Reading the interface between a minibinder and a heavy metal-associated domain

The starting design is an 83-residue, three-helix minibinder that lays its second helix against the helices of its target, a heavy metal-associated domain protein from Mobiluncus.

The target, possibly one domain of that protein: MARVTLKLWGLTCDKCVQHVTEDLSELEGVDSVEITRGEDKSGTAVVTGAAIPADEVLIETVKGAGDYTVEAIERQ

The starting design: SRELERKMRAEYNRLMQLIEERRVRDPRTAEQIARVHGRQLTRFVRRANERAGAGNRAEEQAEIRAIAAFERRLQQLIRRFLQ

Backbone model:
């Protein structure tokens, strides 16, 4: 089971977290997504799955969910 | 709004055709991104139609601008992967 951690920016409310979580969770190969809000507009998404898509797919998914950006990616 | 929606769907269909014809760099990644954007487009159109039913002119104009921005992102995606 693979894990990818995304550092997110632009998370202004709980609905923002919900939208990003839903869109990431719908990706094929993703089993779970957990997002924790940090200070200000920051947050951390932990994506777990058997075949997590490439970084570009994750980035475009986040950008398409709203005015959010991916600041860093750590693939494990 | 309806005319912009048709334009967006035509551009999405064109992207999917290019991917199927393997006219893009990295077709697997392009397909995954296109499928995500297709689902997001469907949701965005549904939300825009619900807001237009409310009859607020200012919100309708904001929806039109948001739809145009989404269309621009889709066109940029096509250009990025087109060979």
């Amino acid at each position: 089971m693979a894990r990818v951690t995304l550092k997110l920016w632009g998370l202004t409310c709980d609905k923002c977290v919900q939208h990003v979580t839903e869109d990431l969770s719908e990706l094929e190969g993703v089993d779970s997504v957990e997002i924790t809000r940090g200070e200000d507009k920051s947050g951390t998404a932990v994506v777990t799955g058997a075949a997590i898509p490439a970084d570009e797919v994750l980035i475009e998914t986040v950008k398409g969910a709203g005015d959010y950006t991916v600041e860093a990616i750590e693939r494990q | 709004s309806r005319e912009l929606e048709r334009k967006m769907r035509a551009e999405y269909n064109r992207l999917m055709q290019l991917i199927e014809e393997r006219r893009v760099r990295d077709p697997r990644t392009a397909e995954q991104i296109a499928r995500v954007h297709g689902r997001q487009l469907t949701r965005f159109v549904r939300r825009a139609n619900e807001r237009a039913g409310a009859g607020n002119r200012a919100e309708e104009q904001a929806e039109i601008r948001a739809i145009a921005a989404f269309e621009r992102r889709l066109q940029q995606l096509i250009r990025r992967f087109l060979q």

Along binder helix 2, T29, Q32, I33 and V36 cover a patch formed by target E56, V57, E60 and T61. Binder Q40 hydrogen-bonds to target D23 and the T61 backbone, while binder R39, R43 and R80 form salt bridges with acidic side chains. All structures and effects on binding here are computed, not measured. Residues below belong to the binder unless identified as the target's.

What happens when R39N removes the helix 2 arginine that pairs with target E26? Predicted affinity is lower, and the candidate cannot be placed reliably on the target. Asparagine is short and neutral, so it probably cannot replace the salt bridge.

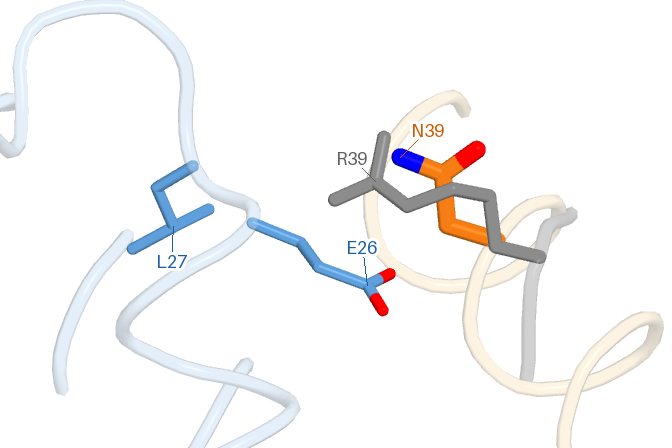
R39N near target E26 and L27, with the old side chain gray, the new one orange and target residues blue. Throughout, dashed lines are the polar contacts of just the one model drawn; the description keeps to bonds found in a majority of the models.

Does T42D matter, at a helix 2 position with no steady target contact? It is predicted to be tolerated, with binding about unchanged, and is not kept. The aspartate finds no partner either, although R39 now rests against target E26.

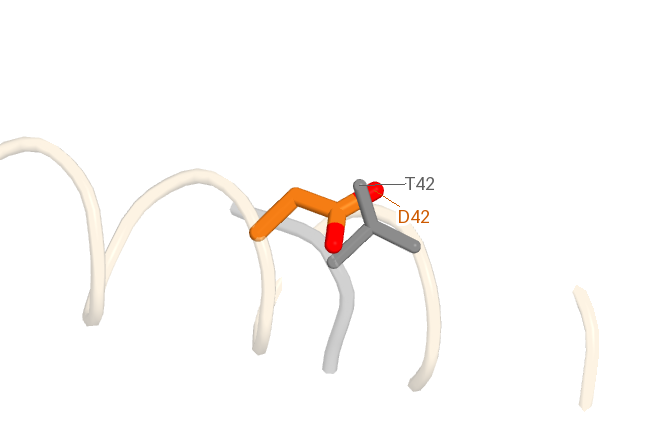
T42D, with no target residue close enough to show.

I33 in helix 2 lies against target E56, V57 and E60, while R73 in helix 3 grazes target K63. How do I33R and R73K fare together? They are predicted to weaken binding, and no dependable arrangement emerges. Despite the nearby acids, position 33 may need compact hydrophobic packing more than charge, though either mutation could be responsible.

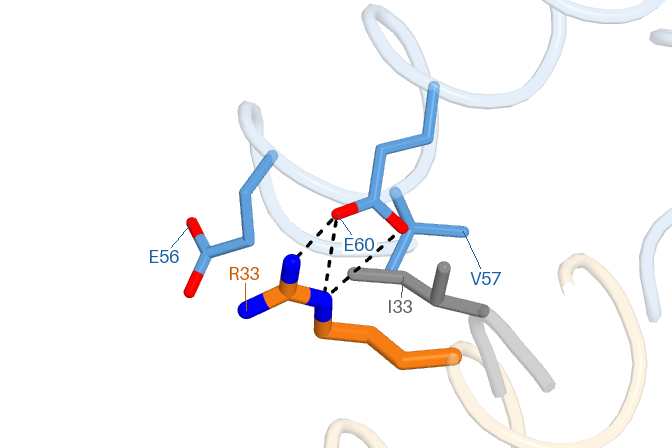
I33R beside target E56, V57 and E60.

What about V36Y, where the helix 2 valine meets target T61? The modelled interaction gets weaker, and the binder's placement becomes uncertain. A tyrosine ring may be too large for this space.

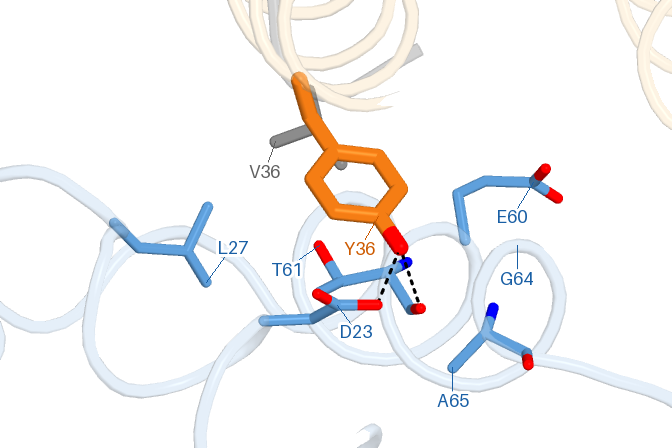
V36Y among target D23, L27, E60, T61, G64 and A65.

The next candidate combines V36L, R39H, Q40Y and R73Q. The old residues touch target T61, pair with target E26, hydrogen-bond to target D23 and T61, and brush target K63, respectively. What follows? The set is predicted to destabilize the complex, leaving no trustworthy structure. Added bulk and lost polar bonds are both plausible causes.

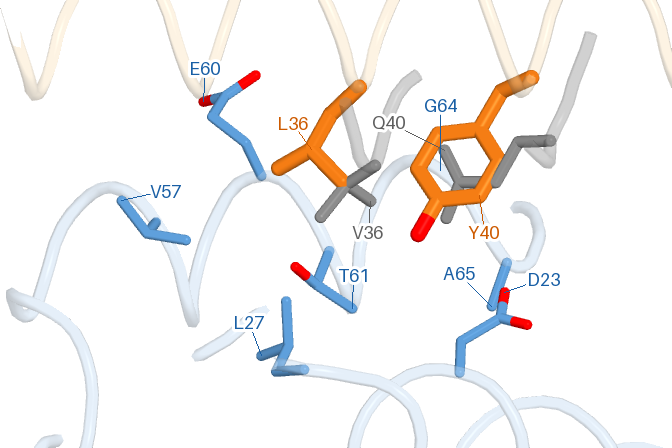
Q40Y and V36L near target D23, L27, T61 and G64.

Suppose I33K, R39A, R43M and R73E replace the isoleucine on target E56, V57 and E60, the arginines serving target D23 and E26, and the arginine near target K63. Which way does binding move? Predicted affinity falls, with no clear binding geometry. The net loss of positive charge probably suits this acidic surface poorly.

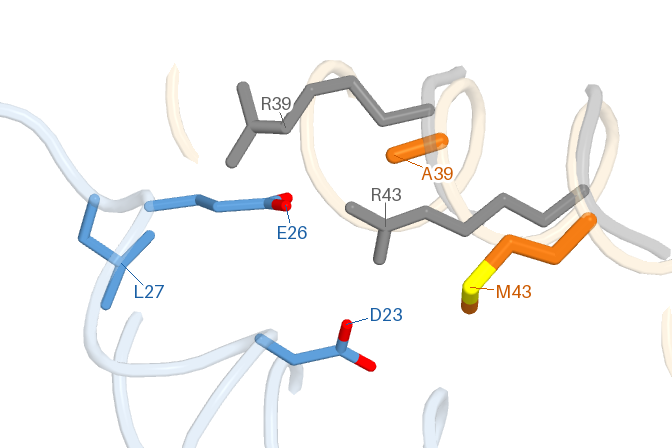
R43M and R39A, laid onto the earlier design's pose, near target D23, E26 and L27.

M8 sits in helix 1 without any lasting target contact. What does M8A do? It is predicted to strengthen binding greatly, and this candidate replaces the start as the best design so far. Alanine makes no steady contact either, and R43 loses its salt bridge to target E26. The contacts do not explain the gain; perhaps the binder's helices settle together differently.

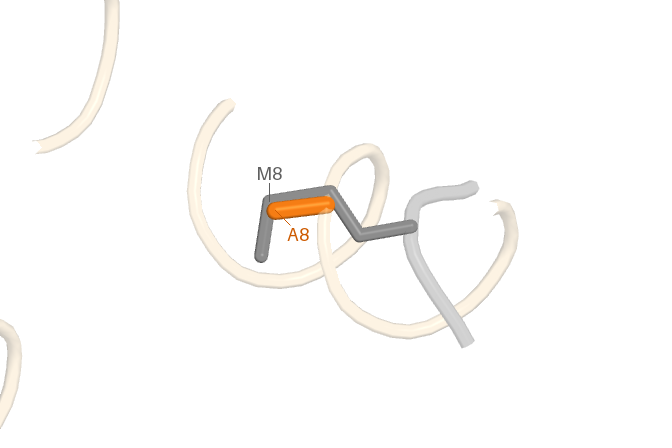
M8A, with no target residue within drawing range.

On this new background, what does Q40H do to a site that hydrogen-bonds to target D23 and the T61 backbone and touches target G64? Predicted affinity is far lower. Histidine keeps the bond to target D23 and touches more neighbours, but its backbone bond moves from target T61 to G64, and R47 loses a hydrogen bond to target H19. Glutamine's particular geometry seems to matter more than extra packing.

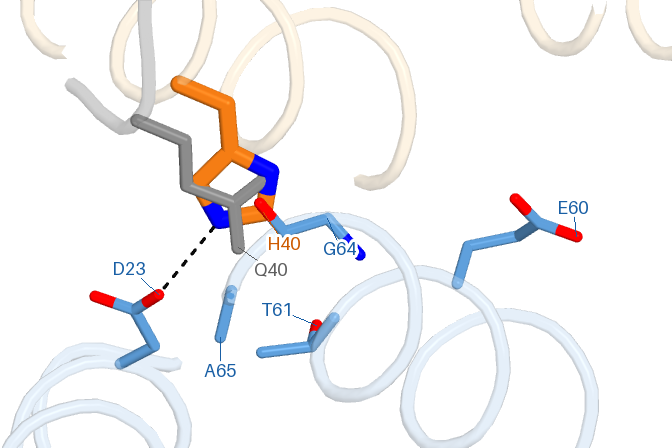
Q40H among target D23, E60, T61, G64 and A65.

R39 pairs with target E26, F44 skims target G64 through G66, and in helix 3, F70 rests on target G64 while R80 pairs with target E56 and E60. What comes of R39K, F44V, F70V and R80M? The modelled interaction gets much weaker. Lysine preserves its bridge, but the other three positions disengage and Q40 loses its backbone bond. New links from H37 and R73 to target E60 apparently cannot compensate.

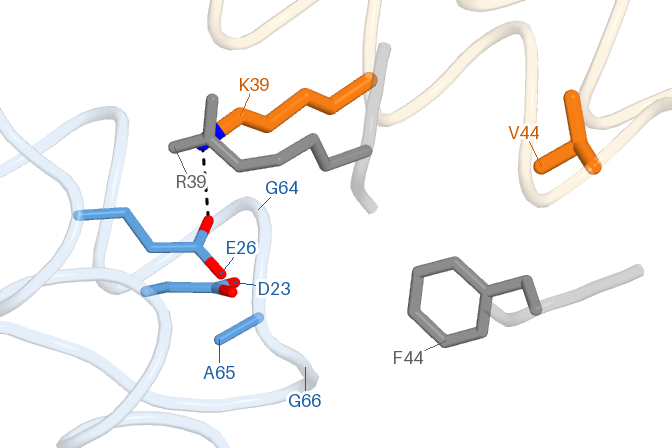
R39K and F44V near target D23, E26, G64, A65 and G66.

Along helix 2, Q32 touches target V57, Q40 bonds to target D23 and T61, R43 pairs with target D23, and R47 bonds to target H19. How do Q32L, Q40N, R43N and R47T perform? Together they are predicted to be severely damaging, and the binder's position is unresolved. The shorter polar side chains probably fail to reach their partners.

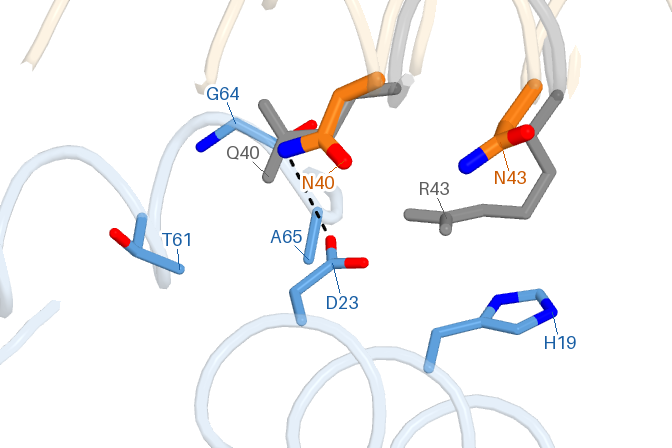
Q40N and R43N near target H19, D23, T61, G64 and A65.

In helix 3, A66 has no steady partner and F70 lies on target G64. What about A66Q with F70K? The pair is predicted to stabilize the complex greatly and joins M8A in the best design so far. Q66 hydrogen-bonds to target D67, and K70 to the target G64 backbone. H37 also bonds to target E60 and R43 regains target E26, though R51 nears the like charge of target K15. Long polar side chains appear to suit this edge of the target, but neither mutation can be credited alone.

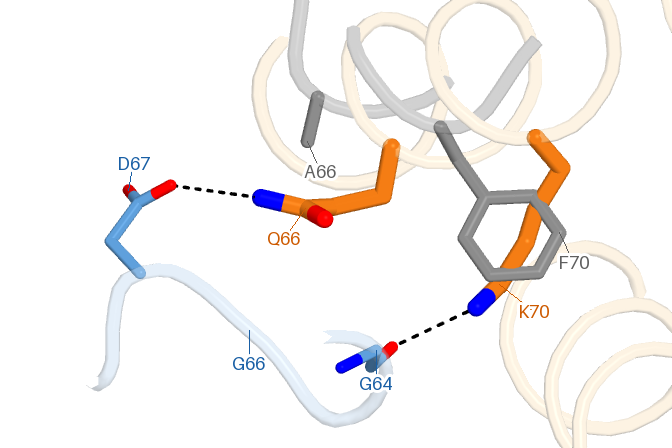
F70K and A66Q beside target G64, G66 and D67.

With H37 in helix 2 bonded to target E60, and F81 in helix 3 just reaching target E56, what do H37R and F81Y bring? They are predicted to weaken binding sharply. Arginine forms a salt bridge with target E60 and tyrosine bonds to target E56, but F44, Q66 and R73 lose interactions with target A65, D67 and E60, respectively. R37 may compete with R73 for the same acid.

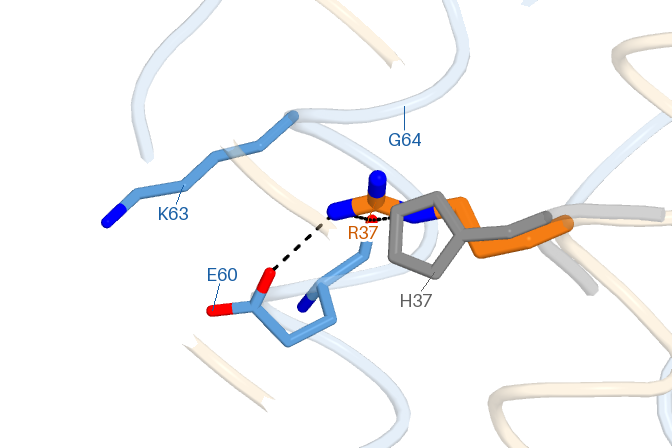
H37R near target E60, K63 and G64.

Does R22G, at a loop position with no steady target contact, change anything? Predicted affinity stays about level, so the best design so far stands. Glycine likewise has no partner, suggesting that this side chain contributes little.

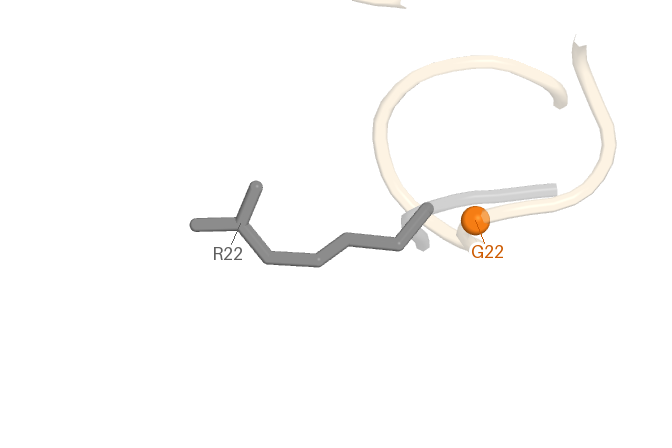
R22G, with no target residue near enough to draw.

R28 in helix 2 has no regular partner, I33 covers target E56, V57 and E60, F44 touches target A65, and R73 pairs with target E60. Where do R28N, I33Y, F44Y and R73H lead? Predicted affinity drops steeply. Y44 bonds to target D23 and H73 meets target G64, but both give up their former contacts. Y33 loses target V57, and R39 loses its salt bridge. The new rings may disturb the fit of helix 2.

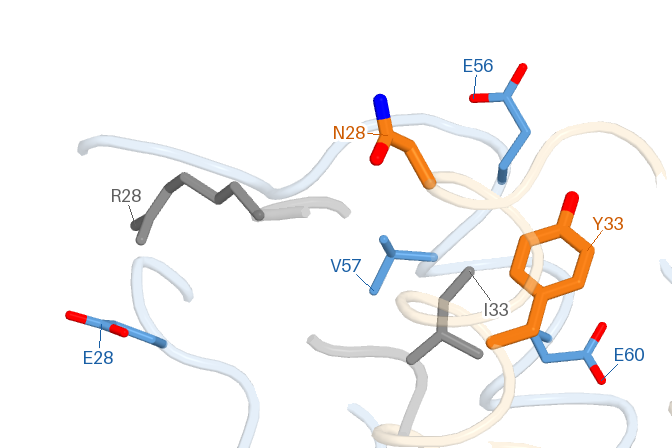
I33Y and R28N near target E28, E56, V57 and E60.

What if H37Y and F44H swap the rings that bond to target E60 and rest on target A65? The complex is predicted to be strongly destabilized. Tyrosine still bonds to target E60, and histidine trades its packing for a bond to the target G64 backbone. R73 loses its salt bridge, so crowding around target E60, lost hydrophobic contact, or both may be responsible.

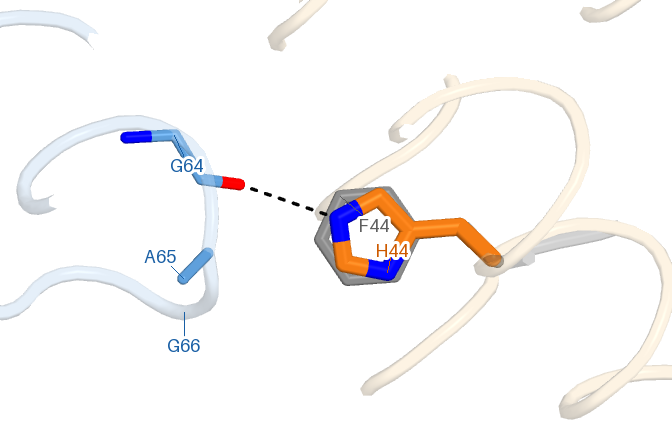
F44H beside target G64, A65 and G66.

E20 in helix 1 and loop residues R22 and D26 lack steady partners, while V36 leans on target T61. What is the effect of E20R, R22G, D26E and V36A? The combination is predicted to be advantageous, and all four are carried forward. A36 only brushes target L27 and T61, and R39 adds packing against target E26. Meanwhile, the binder's new E26 approaches the like-charged target E56, against which R80 no longer packs. A smaller residue at 36 may seat the helix better, but only R22G has been tried alone, with little effect.

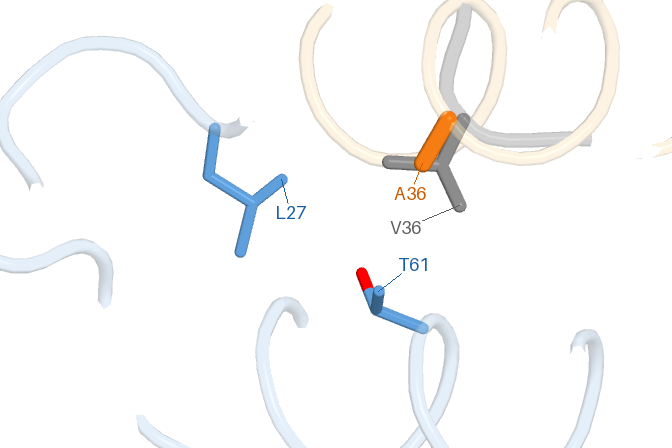
V36A beside target L27 and T61.

How does F44S behave, given that the phenylalanine rests on target A65? The modelled interaction gets weaker. Serine makes no steady contact, and Q66 lets go of target G66 and D67. The ring probably supports that neighbouring interaction as well as its own.

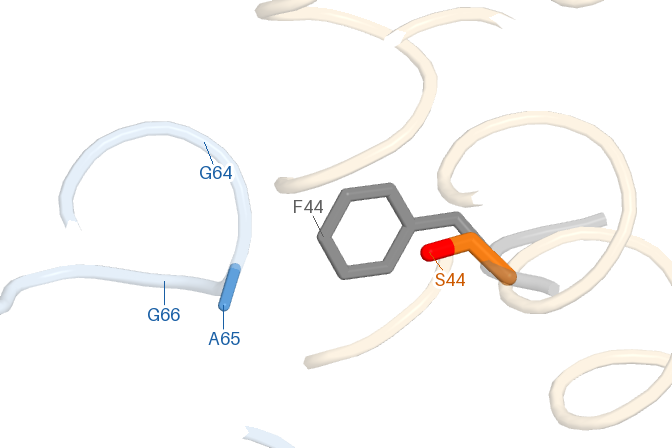
F44S near target G64, A65 and G66.

H37 bonds to target E60, R43 bridges target E22, D23 and E26, F44 meets target A65, and F81 grazes target E56. What results from H37F, R43G, F44I and F81L? This candidate is predicted to bind far more weakly. The binder shifts, F37 packs without a hydrogen bond, positions 43 and 44 disengage, R39 loses its salt bridge and Q66 its loop contacts. Removing arginine from the acidic cluster likely contributes, and glycine may also loosen the helix.

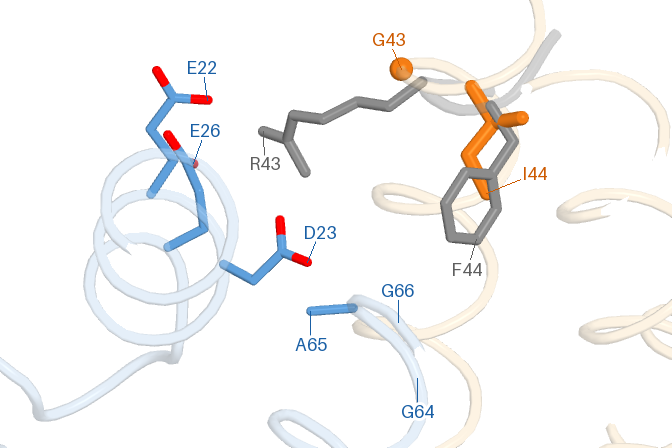
R43G and F44I near target E22, D23, E26, G64, A65 and G66.

The best design overall carries M8A, E20R, R22G, D26E, V36A, A66Q and F70K, and its predicted affinity is far higher than the start's.

Its sequence: SRELERKARAEYNRLMQLIREGRVREPRTAEQIARAHGRQLTRFVRRANERAGAGNRAEEQAEIRQIAAKERRLQQLIRRFLQ

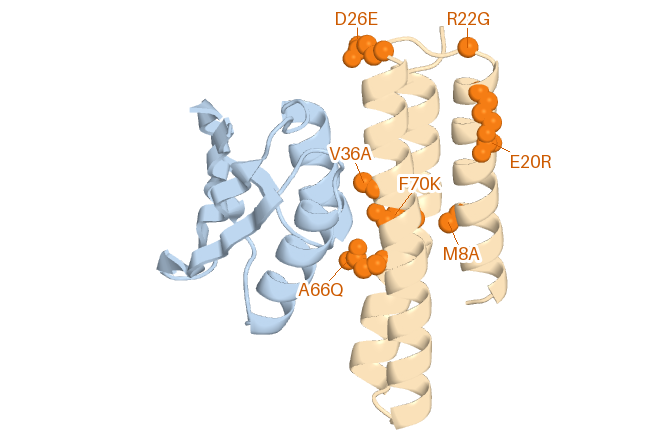
The whole final complex, with the target pale blue, the binder pale orange and side chains that differ from the start as orange spheres.

What, then, does this target want? The predictions favor long, positive side chains facing its acids: R39 and R43 at the cluster of target E22, D23 and E26, R73 at target E60, and R80 at target E56. They favor glutamine at 40, linking target D23 to the T61 backbone, and phenylalanine at 44 against target A65. On the less direct evidence of combined mutations, they also favor isoleucine at 33, a small residue at 36, histidine at 37, and the hydrogen-bond donors Q66 and K70 for target D67 and G64. Away from the interface, they prefer alanine to methionine at 8.

The predictions argue against stripping positive charge from helix 2, placing tyrosine at 33 or 36, and gaining a contact at the expense of its neighbours. Several candidates make new hydrogen bonds and still have much lower predicted affinity.